# A nanobody on the strands of the thioesterase PaaI

The starting design is a 112-residue nanobody that lies across exposed strands and an adjoining loop of its target, the acyl-coenzyme A thioesterase PaaI from Sporomusaceae. All structures and binding outcomes here are computed, and none has been measured.

Target sequence: MINEFRLVKGHLENPFVDLLEMKIVEVGEGKATLTMPVAANKHTNLYNTAHGGSLASLADTVMGVACATTGKKVVTLDMNLNFIRPATPPETLSAFGRVIHNGNHTLVAETDIVDSMGNLILKARATFFVVGTFSAASEAIE

Starting nanobody: EVQLVESGGGLVQAGGSLRLSCVASGILSDYGAQAWYRQPPGNERDWVATILITLTYYADSVKGRFTVSRDNAKNTLYLQMNSLEPEDTATYYCWDVYSRIWGQGTLVTVSS

Modelled complex:
């Protein structure tokens, strides 16, 4: 079934993703690329750099979307992050997520988040627990 | 092992054009994420342009004059440089975002 885009698009249509202005660039075959702006009055900490929580949210989301492209519904079990370089507004971040282990009960995914110049901002790895699968009929209608 | 090889540099008169190429070998990023940097003589390496899959970004000094592109089938990154100025004289490097590997560079000299 080649309707992965509709499945993950529906998976991304939620208030939290909209709140942080994340957008899909590309999805498929255990991979996802999302963008998120760094806006001064939305995404930043007290030092006017991207808030660690906003970066963590982008990391979790892109890895979760990558997992969803395998047809599995997942929840995050754990996530380990390394914050490498601050991102200062105005900026647009790109997150590259990929599944590195696609098991029946757990998935493991990784992501790199980079700025518009390609500098590494964050690297993460997470384990996800399978809680179901997407039905082609129920999800593909979107 | 990943290797990046730039080509297409040379001497060009102000107002002219050049197209730089960067051919990648080995297992490069599947994300198609590369950048061009340049190092003017006696100066630090400056960012020029980035391509991240379909997204392109440019330094203000080159916006409208330079175009970055990629041919995924040839695993080749391009930089089309138009309306060249003497201030564009530099060694140009390609850089793979994911692997953090630099090319060896290609010299561009723009004469007045």
């Amino acid at each position: 079934m080649i309707n992965e885009f509709r499945l993950v698009k529906g998976h991304l249509e939620n208030p939290f993703v909209d709140l942080l202005e994340m957008k899909i660039v590309e999805v498929g075959e255990g991979k996802a690329t999302l963008t998120m702006p760094v806006a001064a009055n939305k995404h930043t900490n007290l030092y006017n750099t991207a808030h660690g929580g906003s970066l963590a949210s982008l990391a979790d989301t892109v890895m979760g979307v990558a997992c969803a492209t395998t047809g599995k519904k997942v929840v995050t079990l754990d996530m380990n992050l390394n914050f490498i370089r601050p991102a200062t507004p105005p900026e647009t971040l790109s997150a590259f997520g990929r599944v590195i282990h696609n098991g029946n009960h757990t998935l493991v995914a990784e992501t790199d988040i980079v700025d518009s110049m390609g500098n590494l901002i964050l690297k993460a790895r997470a384990t996800f627990f399978v809680v179901g699968t997407f039905s082609a009929a129920s999800e593909a209608i979107e | 092992e990943v290797q990046l090889v730039e080509s297409g540099g040379g001497l060009v008169q102000a107002g002219g054009s050049l197209r730089l190429s960067c051919v990648a070998s080995g297992i490069l990023s599947d994300y198609g994420a590369q950048a061009w940097y340049r190092q003017p003589p006696g100066n630090e390496r400056d960012w020029v342009a980035t391509i991240l899959i379909t997204l392109t970004y440019y330094a203000d000094s080159v916006k409208g004059r330079f175009t970055v592109s990629r041919d995924n089938a040839k695993n080749t990154l391009y930089l089309q440089m138009n309306s060249l100025e003497p201030e564009d004289t530099a060694t140009y490097y390609c850089w793979d975002v994911y692997s953090r590997i630099w090319g060896q560079g290609t010299l561009v000299t723009v004469s007045s």

Residues are numbered sequentially along each chain, not by an antibody scheme. The nanobody's Tyr31, Leu52 and Ile53 gather around target Phe96, and its Asp30 forms a salt bridge with target Lys31. Its Tyr37, Trp47, Thr50 and Tyr57 hold the target loop at Ser116 and Met117, while CDR3 reaches across target Arg98, Asp112, Val114, Gly118 and Leu120.

## The strand face and its edge at target Val25

What does I53F+V97I+Y98L do? In CDR2, Ile53 rests on target Glu26 and Phe96. In CDR3, Val97 meets target Val114 and Gly118, while Tyr98 hydrogen-bonds to target Arg98 and lies against Asp112. The candidate comes out far ahead in the prediction and becomes the best design so far. Phe53 covers target Val25, Glu26 and Thr33, Ile97 keeps valine's partners, and Leu98 turns to target Phe96. Better nonpolar packing may outweigh the lost hydrogen bond and a new approach of binder Arg100 to the like-charged target Lys123, but no mutation can be credited alone.

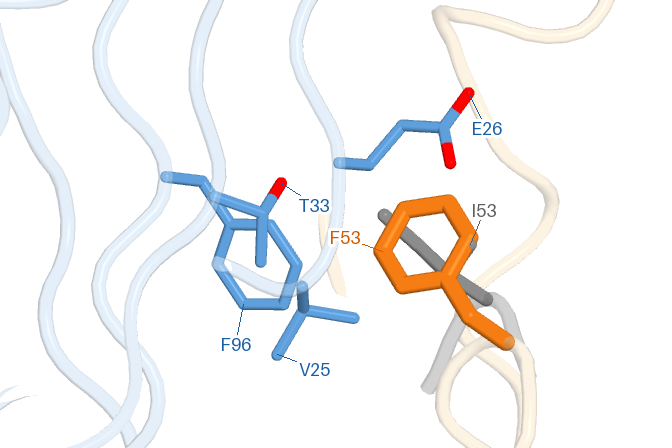
I53F beside target Val25, Glu26, Thr33 and Phe96, with the old side chain gray, the new one orange and target residues blue. Here and below, any dashes link polar atoms that lie close in one sampled model; some don't hold up in repeat predictions, and the text doesn't count them.

How does T54H fare in CDR2, where Thr54 has no steady contact with the target? Predicted binding is improved, and the mutation is carried forward. His54 reaches target Val25, probably extending the buried patch beside binder Phe53. Binder Arg100 also no longer sits close to target Lys123.

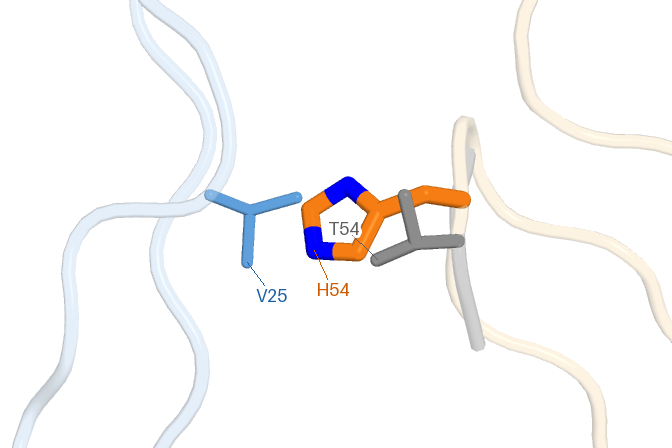
T54H beside target Val25.

What follows from D30E+L55I+I97V? Asp30 now lacks a steady partner, Leu55 grazes target Val25 and Thr35, and Ile97 sits on target Val114 and Gly118. This candidate falls far behind in the prediction and is dropped. Glu30 finds no partner, Ile55 settles against target Val25, and Val97 touches the same residues as isoleucine. The smaller valine may fill its space less well, but the contacts do not explain so large a loss.

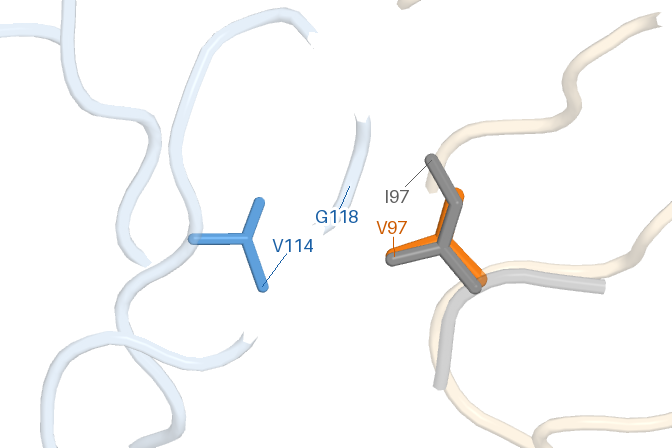
I97V beside target Val114 and Gly118.

## The loop at target Ser116 and the strands beside it

What happens with Y57K, which replaces a CDR2 ring lying against target Ser116? It is predicted to destabilize the complex greatly, so Tyr57 stays. Lys57 still touches that serine and even hydrogen-bonds to it. A flexible, charged chain is probably a poor substitute for the broad face of tyrosine.

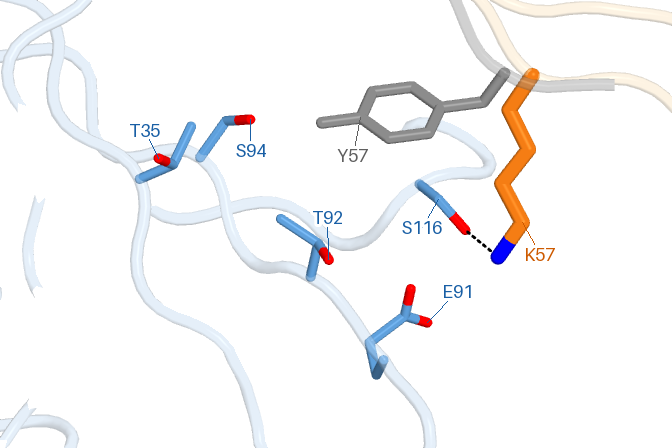
Y57K among target Thr35, Glu91, Thr92, Ser94 and Ser116.

How does L98K turn out, given that Leu98 now contacts target Phe96 and Asp112? Predicted binding is sharply reduced, and the model cannot place the nanobody with confidence. Although an aspartate is nearby, burying a charge beside the target's phenylalanine may cost more than any pairing could repay.

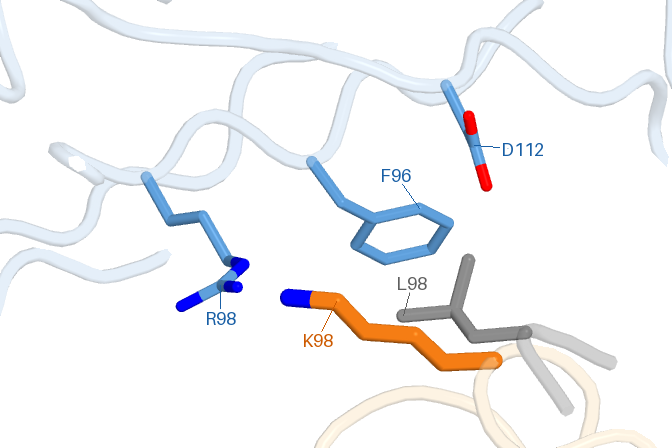
L98K near target Phe96, Arg98 and Asp112.

What about L98F, which puts a ring in the same spot by target Phe96 and Asp112? The candidate lands well behind the best design so far in the prediction. Phe98 keeps the contact with target Phe96 but loses Asp112. Being hydrophobic is apparently not enough, and a flat ring may fit less well than branched leucine.

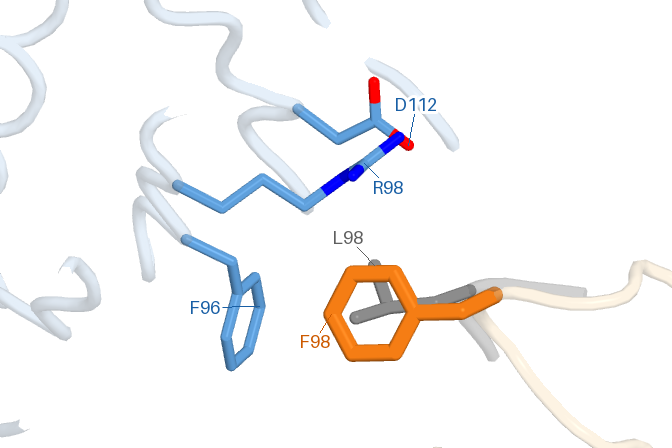
L98F near target Phe96, Arg98 and Asp112.

What is the effect of H54V+W95F+R100Q? His54 lies on target Val25, and in CDR3 Trp95 covers target Gly118 while Arg100 leans on target Leu120. Predicted binding is greatly reduced, and all three mutations are discarded. Val54 only brushes target Val25, Phe95 and Gln100 only brush target Gly118, and binder Phe53 loses its hold on Val25. Smaller side chains seem to loosen both ends of the interface, though their shares of the loss are unclear.

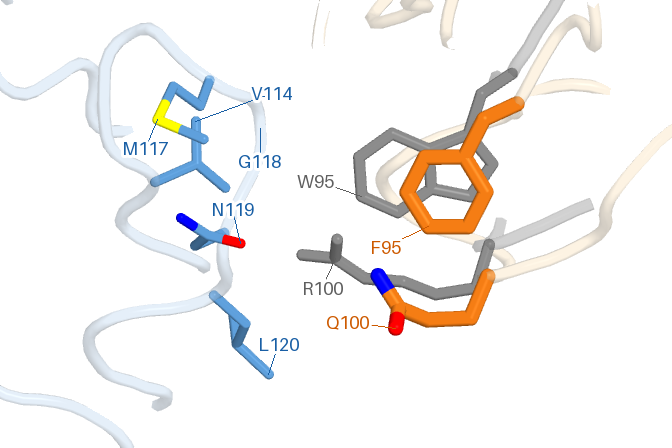
R100Q and W95F near target Val114, Met117, Gly118, Asn119 and Leu120.

Where does D30Y+Y57W+R100Y leave the design? Asp30 has no steady contact, Tyr57 rests on target Ser116, and Arg100 on target Leu120. The candidate comes out behind in the prediction and is set aside. Tyr30 meets target Lys31, Trp57 spans target Thr92 and Ser116, and binder Leu52 gains target Thr33, but Tyr100 merely skims target Asp112, Leu120 and Lys123. Losing the arginine may offset the added packing, though any of the three mutations could be responsible.

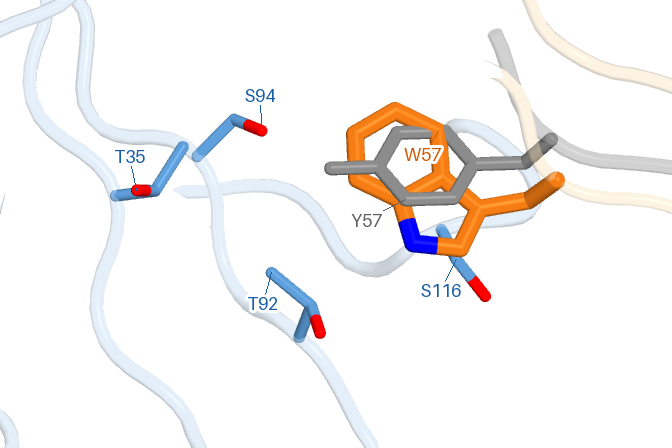
Y57W among target Thr35, Thr92, Ser94 and Ser116.

How does Y57H compare with the tyrosine on target Ser116? Predicted binding is reduced, and the tyrosine is kept. His57 touches the same serine, so the partners alone do not explain the difference. Its smaller, more polar ring may cover the loop less well.

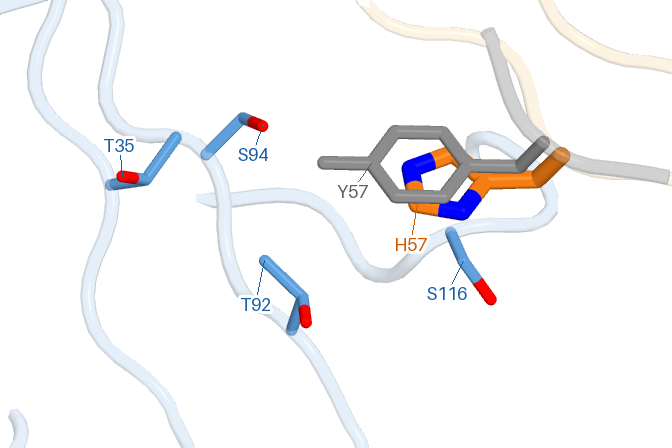
Y57H among target Thr35, Thr92, Ser94 and Ser116.

What does L98W do in place of the leucine against target Phe96 and Asp112? The prediction is a strongly destabilized complex, so Leu98 remains. Trp98 retains both partners. As with phenylalanine, the likely trouble is shape, since a large rigid ring may keep the neighboring surfaces from seating closely.

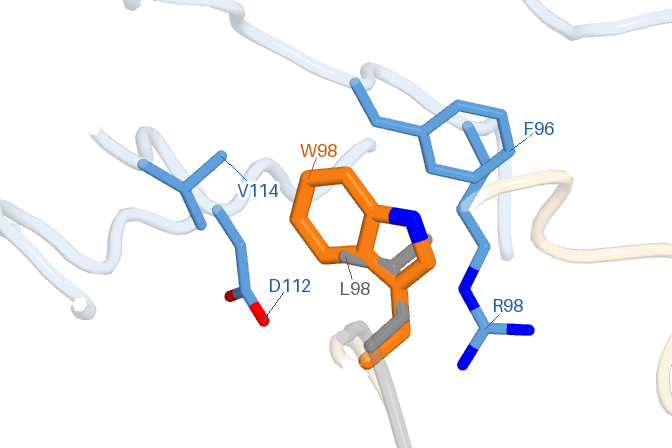
L98W near target Phe96, Arg98, Asp112 and Val114.

## The surface from target Leu120 to Phe96

What happens when R100Q alone replaces the arginine on target Leu120? The candidate trails the best design so far in the prediction. Gln100 makes no steady contact, and binder Ile97 slips off target Val114. Arginine's long chain, and perhaps its charge, may help seat CDR3.

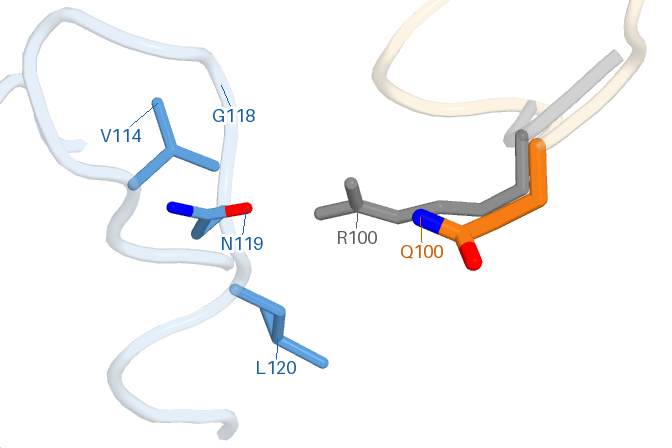
R100Q near target Val114, Gly118, Asn119 and Leu120.

How does I97D fare where Ile97 nestles against target Val114 and Gly118? Predicted binding drops steeply, and no reliable docked arrangement emerges. Neither of those target side chains can compensate a charge, so aspartate would probably give up its water with little in return.

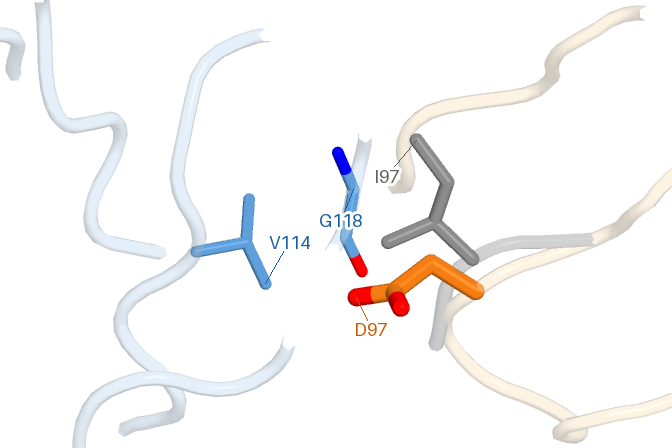
I97D laid onto the earlier design's pose, beside target Val114 and Gly118.

What comes of L52S, at a CDR2 leucine lying on target Phe96? It is predicted to destabilize the complex and is not kept. Ser52 scarcely reaches the ring. A short, polar side chain probably leaves this hydrophobic surface poorly covered.

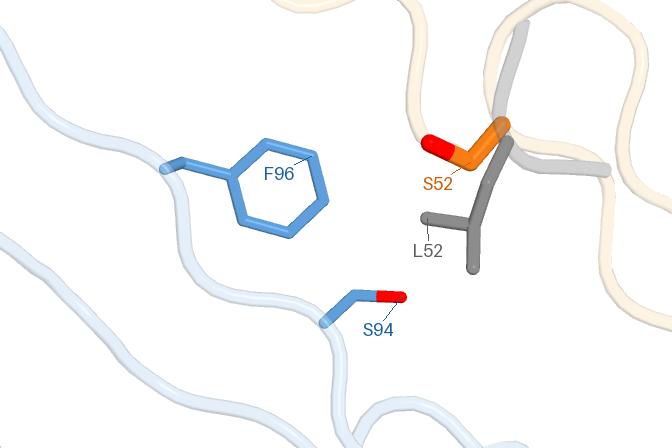
L52S beside target Ser94 and Phe96.

What about L98N, which puts a similarly sized amide where leucine meets target Phe96 and Asp112? The candidate ends up far behind in the prediction, with its placement on the target uncertain. Together with the lysine and the rings, this suggests that the position needs both a nonpolar surface and a compact, branched shape.

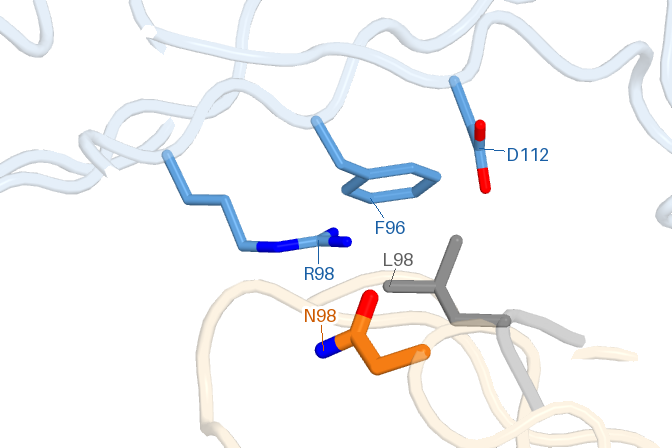
L98N near target Phe96, Arg98 and Asp112.

What results from D30T+Y57H+I97M? Asp30 is without a steady partner, Tyr57 lies on target Ser116, and Ile97 on target Val114 and Gly118. Predicted binding is much reduced, and the model settles on no trustworthy complex. Y57H is already unfavorable alone. Flexible methionine may add to the loss, but its part cannot be separated from that of Thr30.

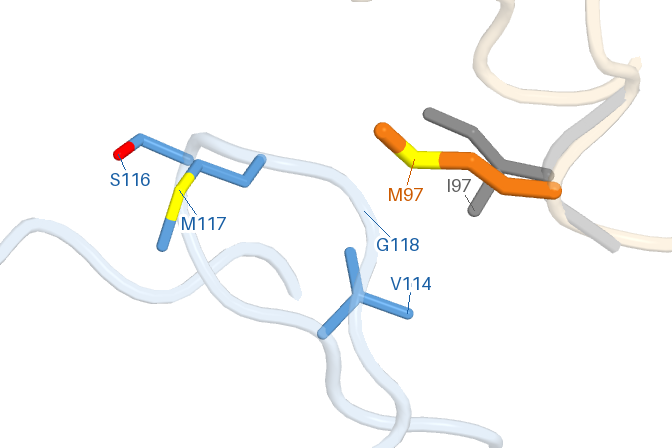
I97M laid onto the earlier design's pose, near target Val114, Ser116, Met117 and Gly118.

How does L52I change things for the leucine on target Phe96? This candidate comes out ahead in the prediction and becomes the best design so far. Ile52 has the same partner, so the contacts offer no direct explanation. Branching nearer the backbone may steady CDR2 or fit the ring more snugly, while keeping the nonpolar bulk that serine lacks.

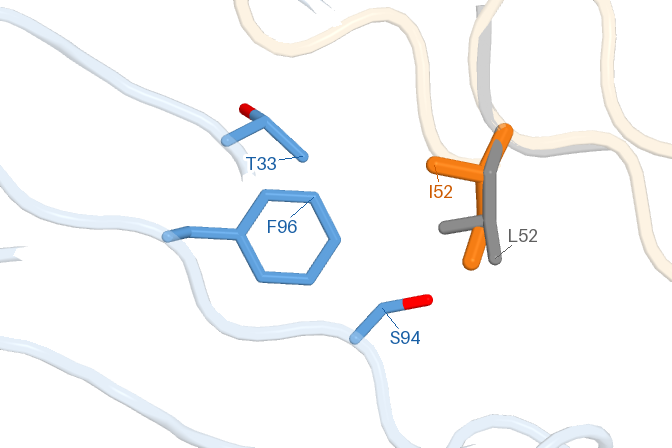
L52I beside target Thr33, Ser94 and Phe96.

## The whole interface

The best design overall carries L52I+I53F+T54H+V97I+Y98L. It comes out far ahead of the start in the prediction, with a confidently modelled interface.

Final nanobody: EVQLVESGGGLVQAGGSLRLSCVASGILSDYGAQAWYRQPPGNERDWVATIIFHLTYYADSVKGRFTVSRDNAKNTLYLQMNSLEPEDTATYYCWDILSRIWGQGTLVTVSS

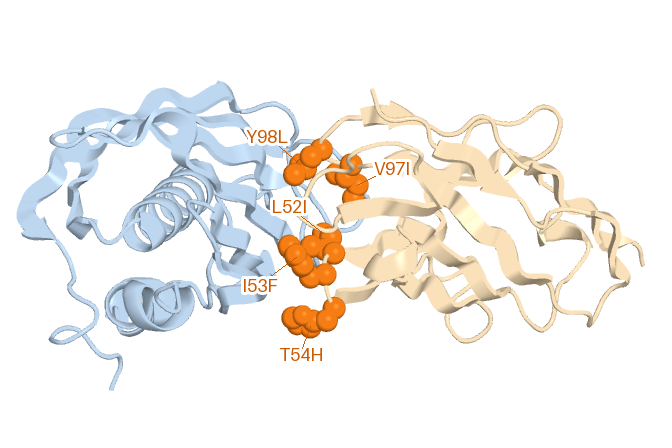
The final complex, with the target pale blue, the nanobody pale orange and the side chains that differ from the start as orange spheres.

In this model, binder Asp30 pairs with target Lys31 again, and binder Arg100 forms a salt bridge with target Asp112. His54 no longer has a steady contact, so its benefit may be partly indirect.

The predictions favor a close nonpolar cover over target Phe96, supplied by binder Tyr31, Ala33, Ile52 and Leu98. Position 52 does best with isoleucine, and position 98 with leucine rather than a ring, an amide or a charge. Beside this core, they favor binder Ile97 on target Val114 and Gly118, and Phe53 with His54 toward the Val25 edge, although Phe53 and Ile97 are introduced only in combination.

At the target loop, the favored designs keep binder Tyr57 on Ser116 and Trp95 on Gly118, with binder Tyr37 and Thr50 hydrogen-bonding to the backbone and Trp47 against target Met117. At the rim they keep the long, charged binder Arg100. The predictions argue against polar or charged side chains in the nonpolar core, against lysine or histidine at binder position 57, and against trading a close fit for extra bulk.